Fitting a nanobody to the strands of a DUF6916 protein

How does a binder made of loops hold on to a surface made mostly of β-strands? The target, a DUF6916 domain-containing protein from Paenibacillus, presents such a site, with aromatic and aliphatic side chains lying among polar and charged ones. A partner has to cover the greasy groups without stranding the polar ones.

The target sequence: MRADSFSSFHGALHTGFKVLLEESEAELILIEAKDTGTSPDYEQFSLLFAGPPEPFFPQQIYLFQHPQLGELHLFTVPVGKNPEGFLYEVIFSRPLAAQ

The starting binder, a nanobody: DVQLVESGGGLVQAGGSLRVSCAASGRTSSLVVMGWFRQAPGKEREFVAAILLRLGNTYYADSVKGRFTISRDSAKNTVYLQMNSLKPEDTAVYYCAAAEENTGRGPLSPEVYDYWGQGTQVTVSS

Numbering runs sequentially along each chain and follows no antibody scheme. All the structures and effects here are computed, and none is measured. Each step makes one replacement in the parent sequence, meaning the best design so far, and is judged against it.

Is the L55F variant a weaker or stronger partner for the target? Prediction: much weaker, it appears. In the parent sequence, L55 of CDR2 rests against the target's Q44 and I91. With phenylalanine there, the binder has no dependable placement, so new contacts cannot be read. Both side chains are hydrophobic, which suggests that the rigid ring is the wrong size or shape. Leucine stays.

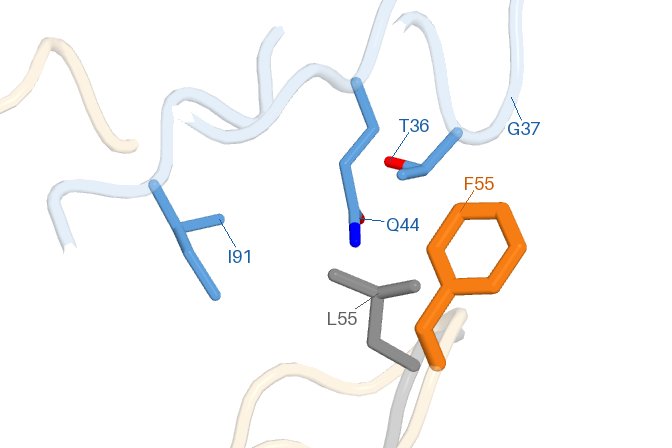
L55F beside target T36, G37, Q44 and I91, with the old side chain gray, the new one orange and target residues blue, as in all the close-ups. Throughout, dashed lines are the polar contacts of just the one model drawn; the discussion ignores those that don't recur across predictions.

Could R54I boost the binder's affinity for the target? Prediction: no, it likely reduces binding sharply. R54, also in CDR2, lies against the target's Y42, and the isoleucine variant finds no settled position. Arginine can lay its long chain and flat, charged tip along an aromatic ring, which a short, branched side chain probably cannot imitate. Arginine remains.

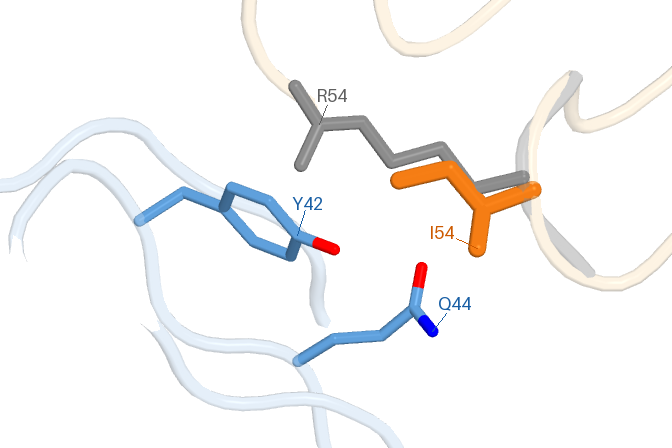
R54I with target Y42 and Q44.

Is Y59R favourable or unfavourable for binding? Prediction: strongly unfavourable. The binder's Y59, in CDR2, covers the target's F75 and V77, and with arginine the arrangement of the complex becomes uncertain. A flexible, charged side chain is plausibly a poor cover for two nonpolar residues. The replacement is dropped.

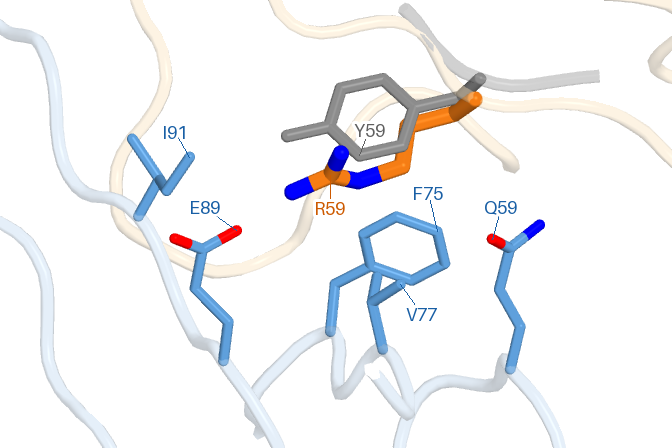
Y59R among target Q59, F75, V77, E89 and I91.

What does Y59L do to the interaction with the target? Prediction: it loosens the interaction greatly. Leucine is nonpolar, like target F75 and V77, yet again no reliable complex emerges. Unwanted charge therefore cannot account for both results at this position. More likely the patch needs the breadth of the tyrosine ring, which is retained.

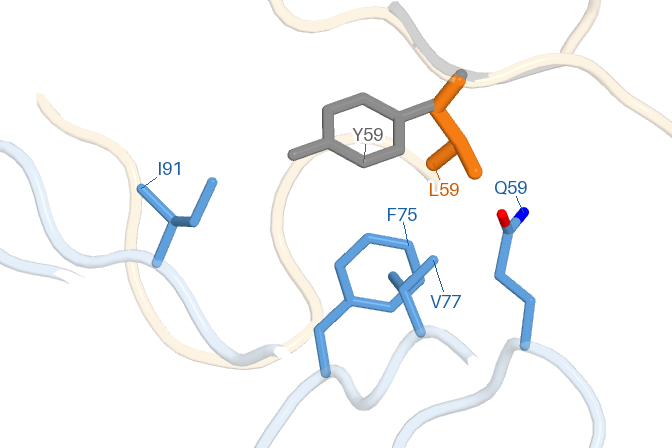
Y59L laid onto the parent's pose, with target Q59, F75, V77 and I91.

If you tried N102F in the binder, what outcome would you anticipate? Prediction: an improvement. In CDR3, N102 makes a hydrogen bond to the backbone of target I91, while its own backbone bonds to that of target S93. Phenylalanine gives up the first bond, keeps the second and presses against I91. The binder's E101 also loses touch with target P95. Covering nonpolar surface seems to be worth more here than the lost hydrogen bond, and N102F enters the parent sequence.

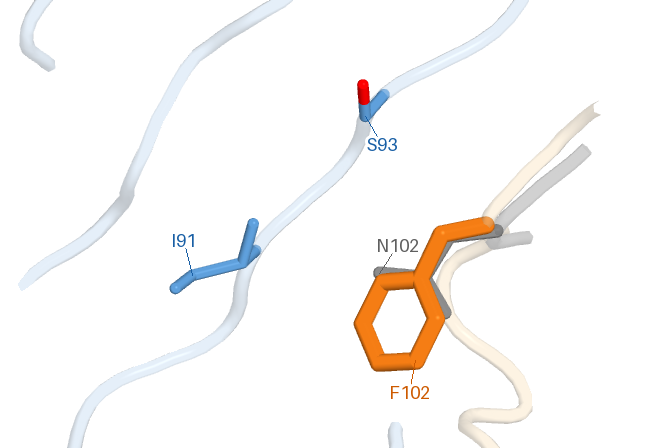
N102F with target I91 and S93.

After V32L, does the binder attach to the target better than before? Prediction: no, it attaches less well. V32 of CDR1 sits against the target's Y42. The longer leucine meets S93 and R94 instead, and the binder's E101 regains target P95. Exchanging an aromatic neighbour for polar ones is probably a poor trade for a hydrophobic side chain, so valine stays.

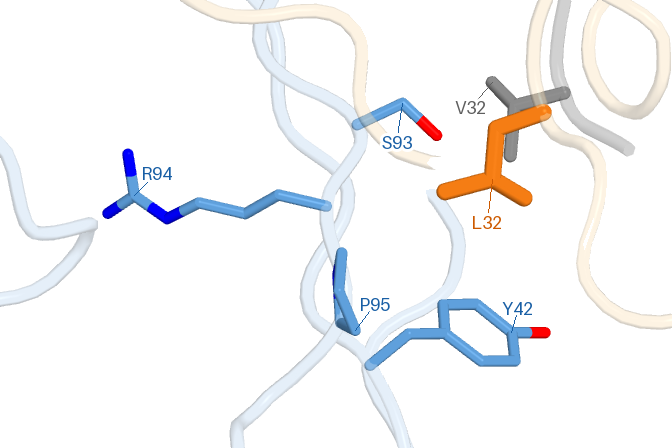
V32L with target Y42, S93, R94 and P95.

Does G106L make a weaker or stronger partner for the target? Prediction: far weaker, it appears. G106 in CDR3 only grazes the target's F75, and the leucine variant cannot be placed with any certainty. A faint contact need not mean spare room: glycine may allow a close approach, or a backbone turn that other residues resist. Glycine is kept.

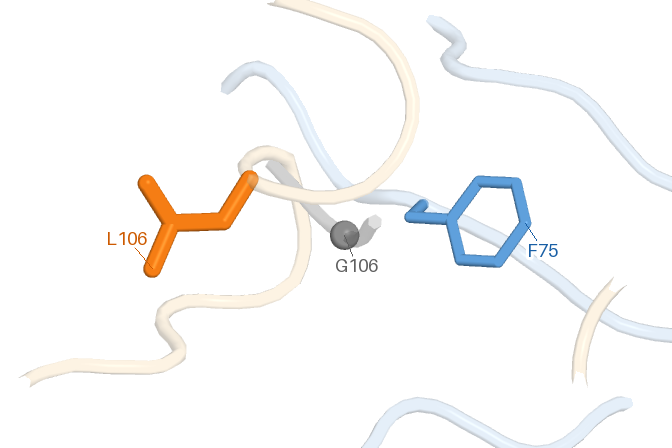
G106L next to target F75.

Could F102L strengthen binding? Prediction: no, it likely weakens it. Leucine preserves both the contact with target I91 and the backbone hydrogen bond with target S93, but the binder's N57 loses a contact with I91. Since phenylalanine outperforms both asparagine and leucine, the inference is that a large ring fills this space best. F102 remains.

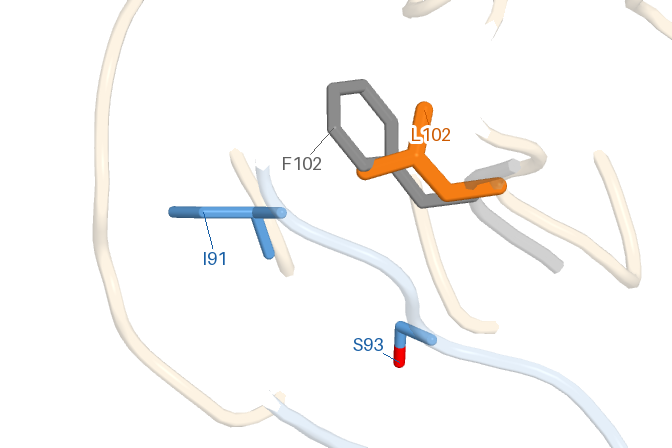
F102L with target I91 and S93.

Would you call E101L favourable or unfavourable for binding? Prediction: very unfavourable. E101 of CDR3 lies against the target's R94, and leucine keeps that contact while adding P95. The contacts alone do not explain the loss. Glutamate's negative charge may suit the neighbouring arginine, although no salt bridge is evident. The parent sequence keeps glutamate.

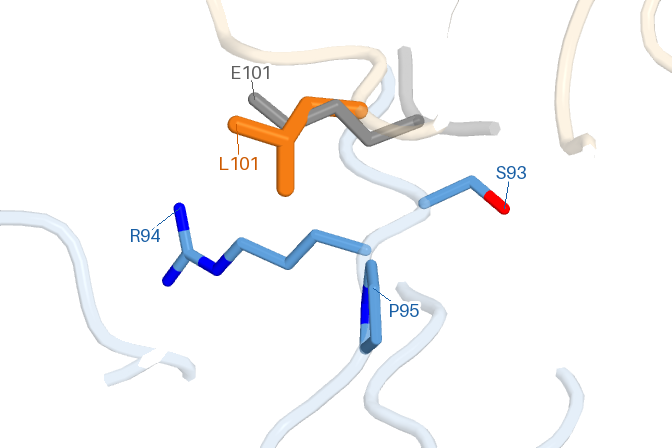
E101L with target S93, R94 and P95.

What does L52Y do to the interaction? Prediction: it loosens it severely. L52 in CDR2 touches the target's I91, and with tyrosine the binder has no well-defined seat. Binder residues L55 and F102 already gather around that same isoleucine, so a bulky ring may simply crowd them. Leucine stays.

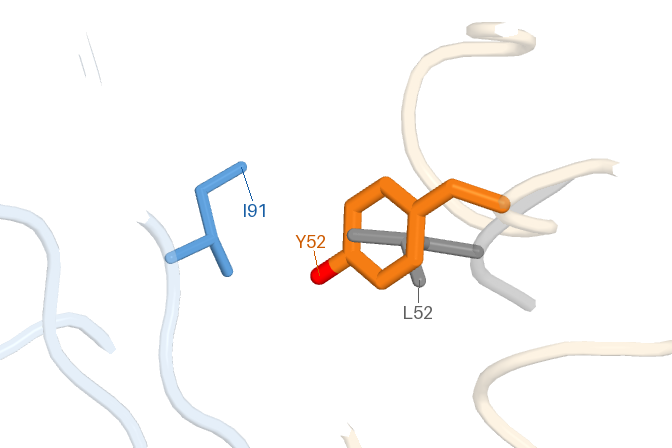
L52Y next to target I91.

What outcome for binding would you expect from S109G? Prediction: an improvement. Neither serine nor glycine at this CDR3 position makes a lasting contact with the target, so contacts offer no explanation. Perhaps glycine's backbone freedom helps the neighbouring P107 and L108 settle against target F75, but that is conjecture. S109G joins N102F in the parent sequence.

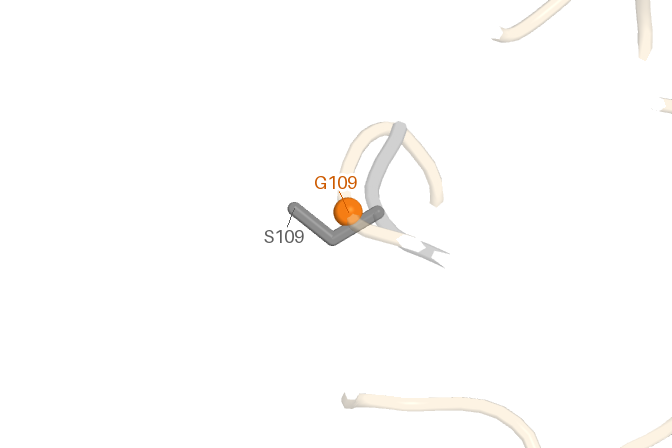
S109G, with no target residue near enough to be drawn.

Does the binder attach better after R54M? Prediction: no, it attaches less well. Methionine loses arginine's contact with target Y42 and merely brushes Q44, while the binder's E101 picks up target P95. Unlike isoleucine, this long, flexible side chain still permits a defined complex. Neither matches arginine, which suggests that its flat, charged tip matters beside Y42. R54 is retained.

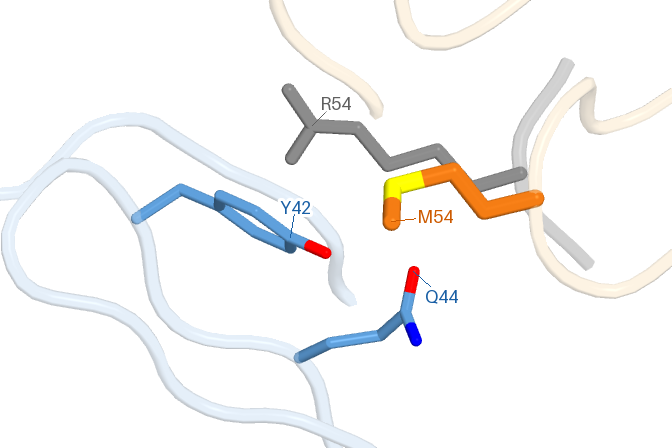
R54M with target Y42 and Q44.

Is the L52D variant a weaker or stronger partner? Prediction: much weaker, it appears. The contact between L52 and target I91 gives way to a complex with no trustworthy geometry. Aspartate would put a charge against hydrocarbon, where shedding water is costly. Taken with the tyrosine result, this points to a need for a nonpolar side chain of moderate size, and leucine stays.

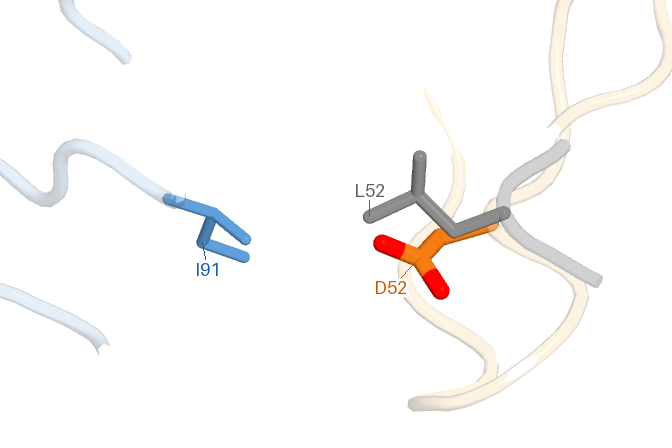
L52D next to target I91.

Could G106A raise the binder's affinity? Prediction: no, it likely lowers it a great deal. Alanine adds only a methyl group where glycine skims target F75, yet the binder's placement becomes doubtful, as it does with leucine. The position seems to tolerate no side chain, whether for lack of room or because of its backbone angles. Glycine remains.

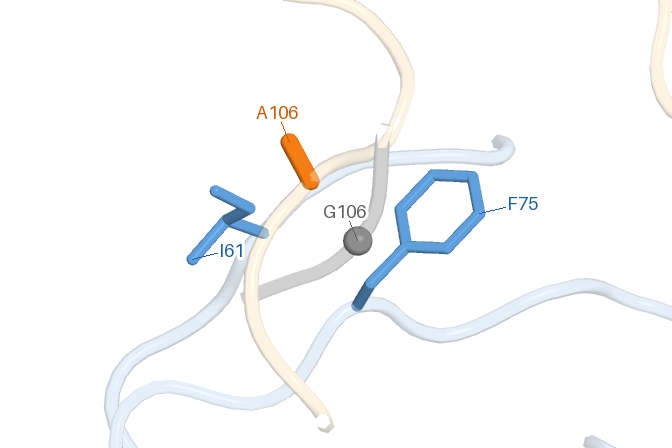
G106A with target I61 and F75.

Is P107V favourable or unfavourable for binding? Prediction: strongly unfavourable. P107 of CDR3 leans on the target's F75, and the valine variant yields no convincing complex. Valine is similar in size and also nonpolar, so the likely loss is proline's ring, which both restrains the backbone and sits well against an aromatic face. Proline is kept.

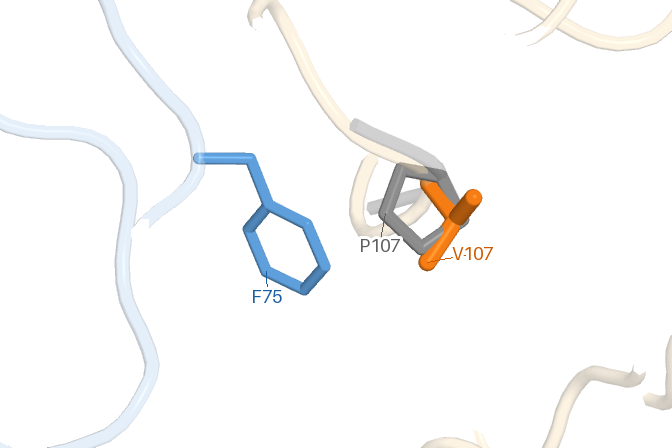
P107V next to target F75.

What does R105F do to the interaction with the target? Prediction: it tightens the interaction considerably. R105 in CDR3 lies against the target's H73. Phenylalanine maintains that contact, and the binder's F102 now reaches target F75 as well. A neutral ring may suit the histidine better than a mobile positive charge does, and may help the loop settle onto the nonpolar surface nearby. R105F is carried into the parent sequence.

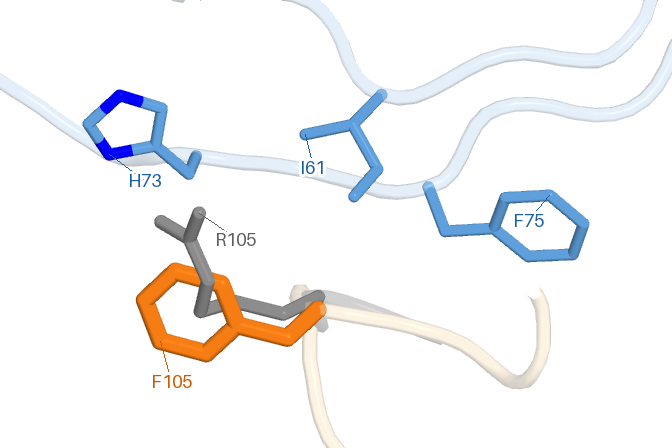
R105F with target I61, H73 and F75.

If you tried T103M, what would you anticipate for binding? Prediction: a steep decline. T103 of CDR3 rests on the target's F92. Methionine keeps F92 and adds R94, and the binder's F105 gains target I61, so the contacts do not account for the decline. Threonine's branching may favour an extended backbone between residues 102 and 104, both of which hydrogen-bond to the target's main chain. Threonine stays.

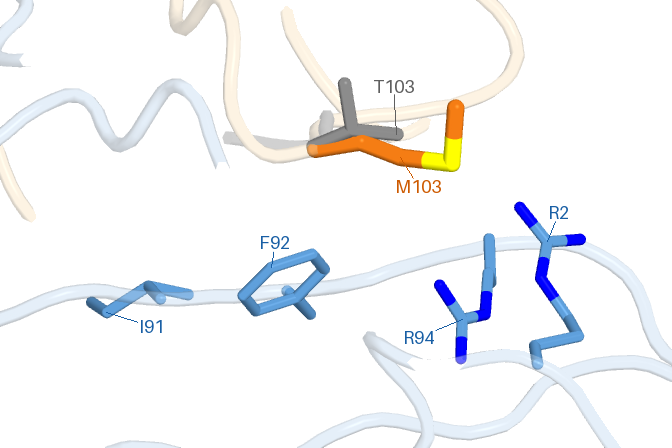
T103M with target R2, I91, F92 and R94.

The best design overall is therefore N102F/R105F/S109G. It is predicted to bind far better than the starting nanobody, and its interface is modelled with confidence.

Its sequence: DVQLVESGGGLVQAGGSLRVSCAASGRTSSLVVMGWFRQAPGKEREFVAAILLRLGNTYYADSVKGRFTISRDSAKNTVYLQMNSLKPEDTAVYYCAAAEEFTGFGPLGPEVYDYWGQGTQVTVSS

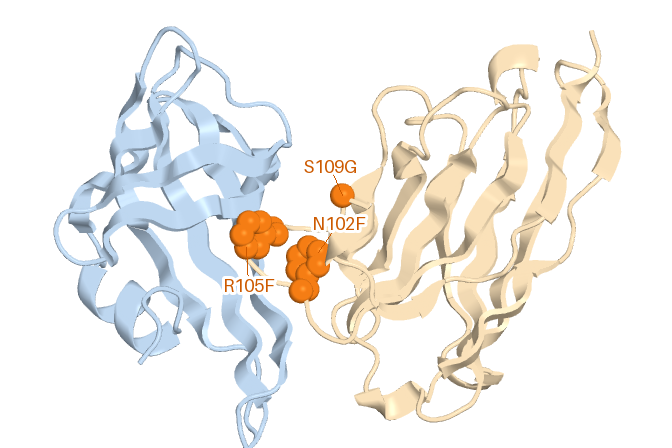
The whole final complex, with the target pale blue, the binder pale orange and the side chains that differ from the start as orange spheres.

What, then, does this target want from a binder? The predictions favour close coverage of its F75 and I91. In the final model, binder residues Y59, F102, P107 and L108 surround F75, while L52, L55 and F102 meet I91. Backbone hydrogen bonds hold this arrangement, from binder F102 to target S93 and from binder G104 to target F75, with a further bond from the backbone of framework Y60 to target Q59.

In the binder, the predictions favour aromatic rings at 59, 102 and 105, the last facing target H73, and leucines at 52 and 55. Target Y42 is best served by a compact valine at 32 and arginine at 54, target R94 by glutamate at 101, and target F92 by threonine at 103. CDR3 does best with glycine at 106, proline at 107 and, for reasons the contacts leave open, glycine at 109.

The same predictions argue against rings at 52 or 55, charge at 52 or 59, a side chain at 106, and aliphatic substitutes for R54 or E101. They also warn against choosing a longer side chain just because it touches more of the target: the hydrophobic replacements they favour are the two phenylalanines in CDR3, each placed where the binder already meets the site.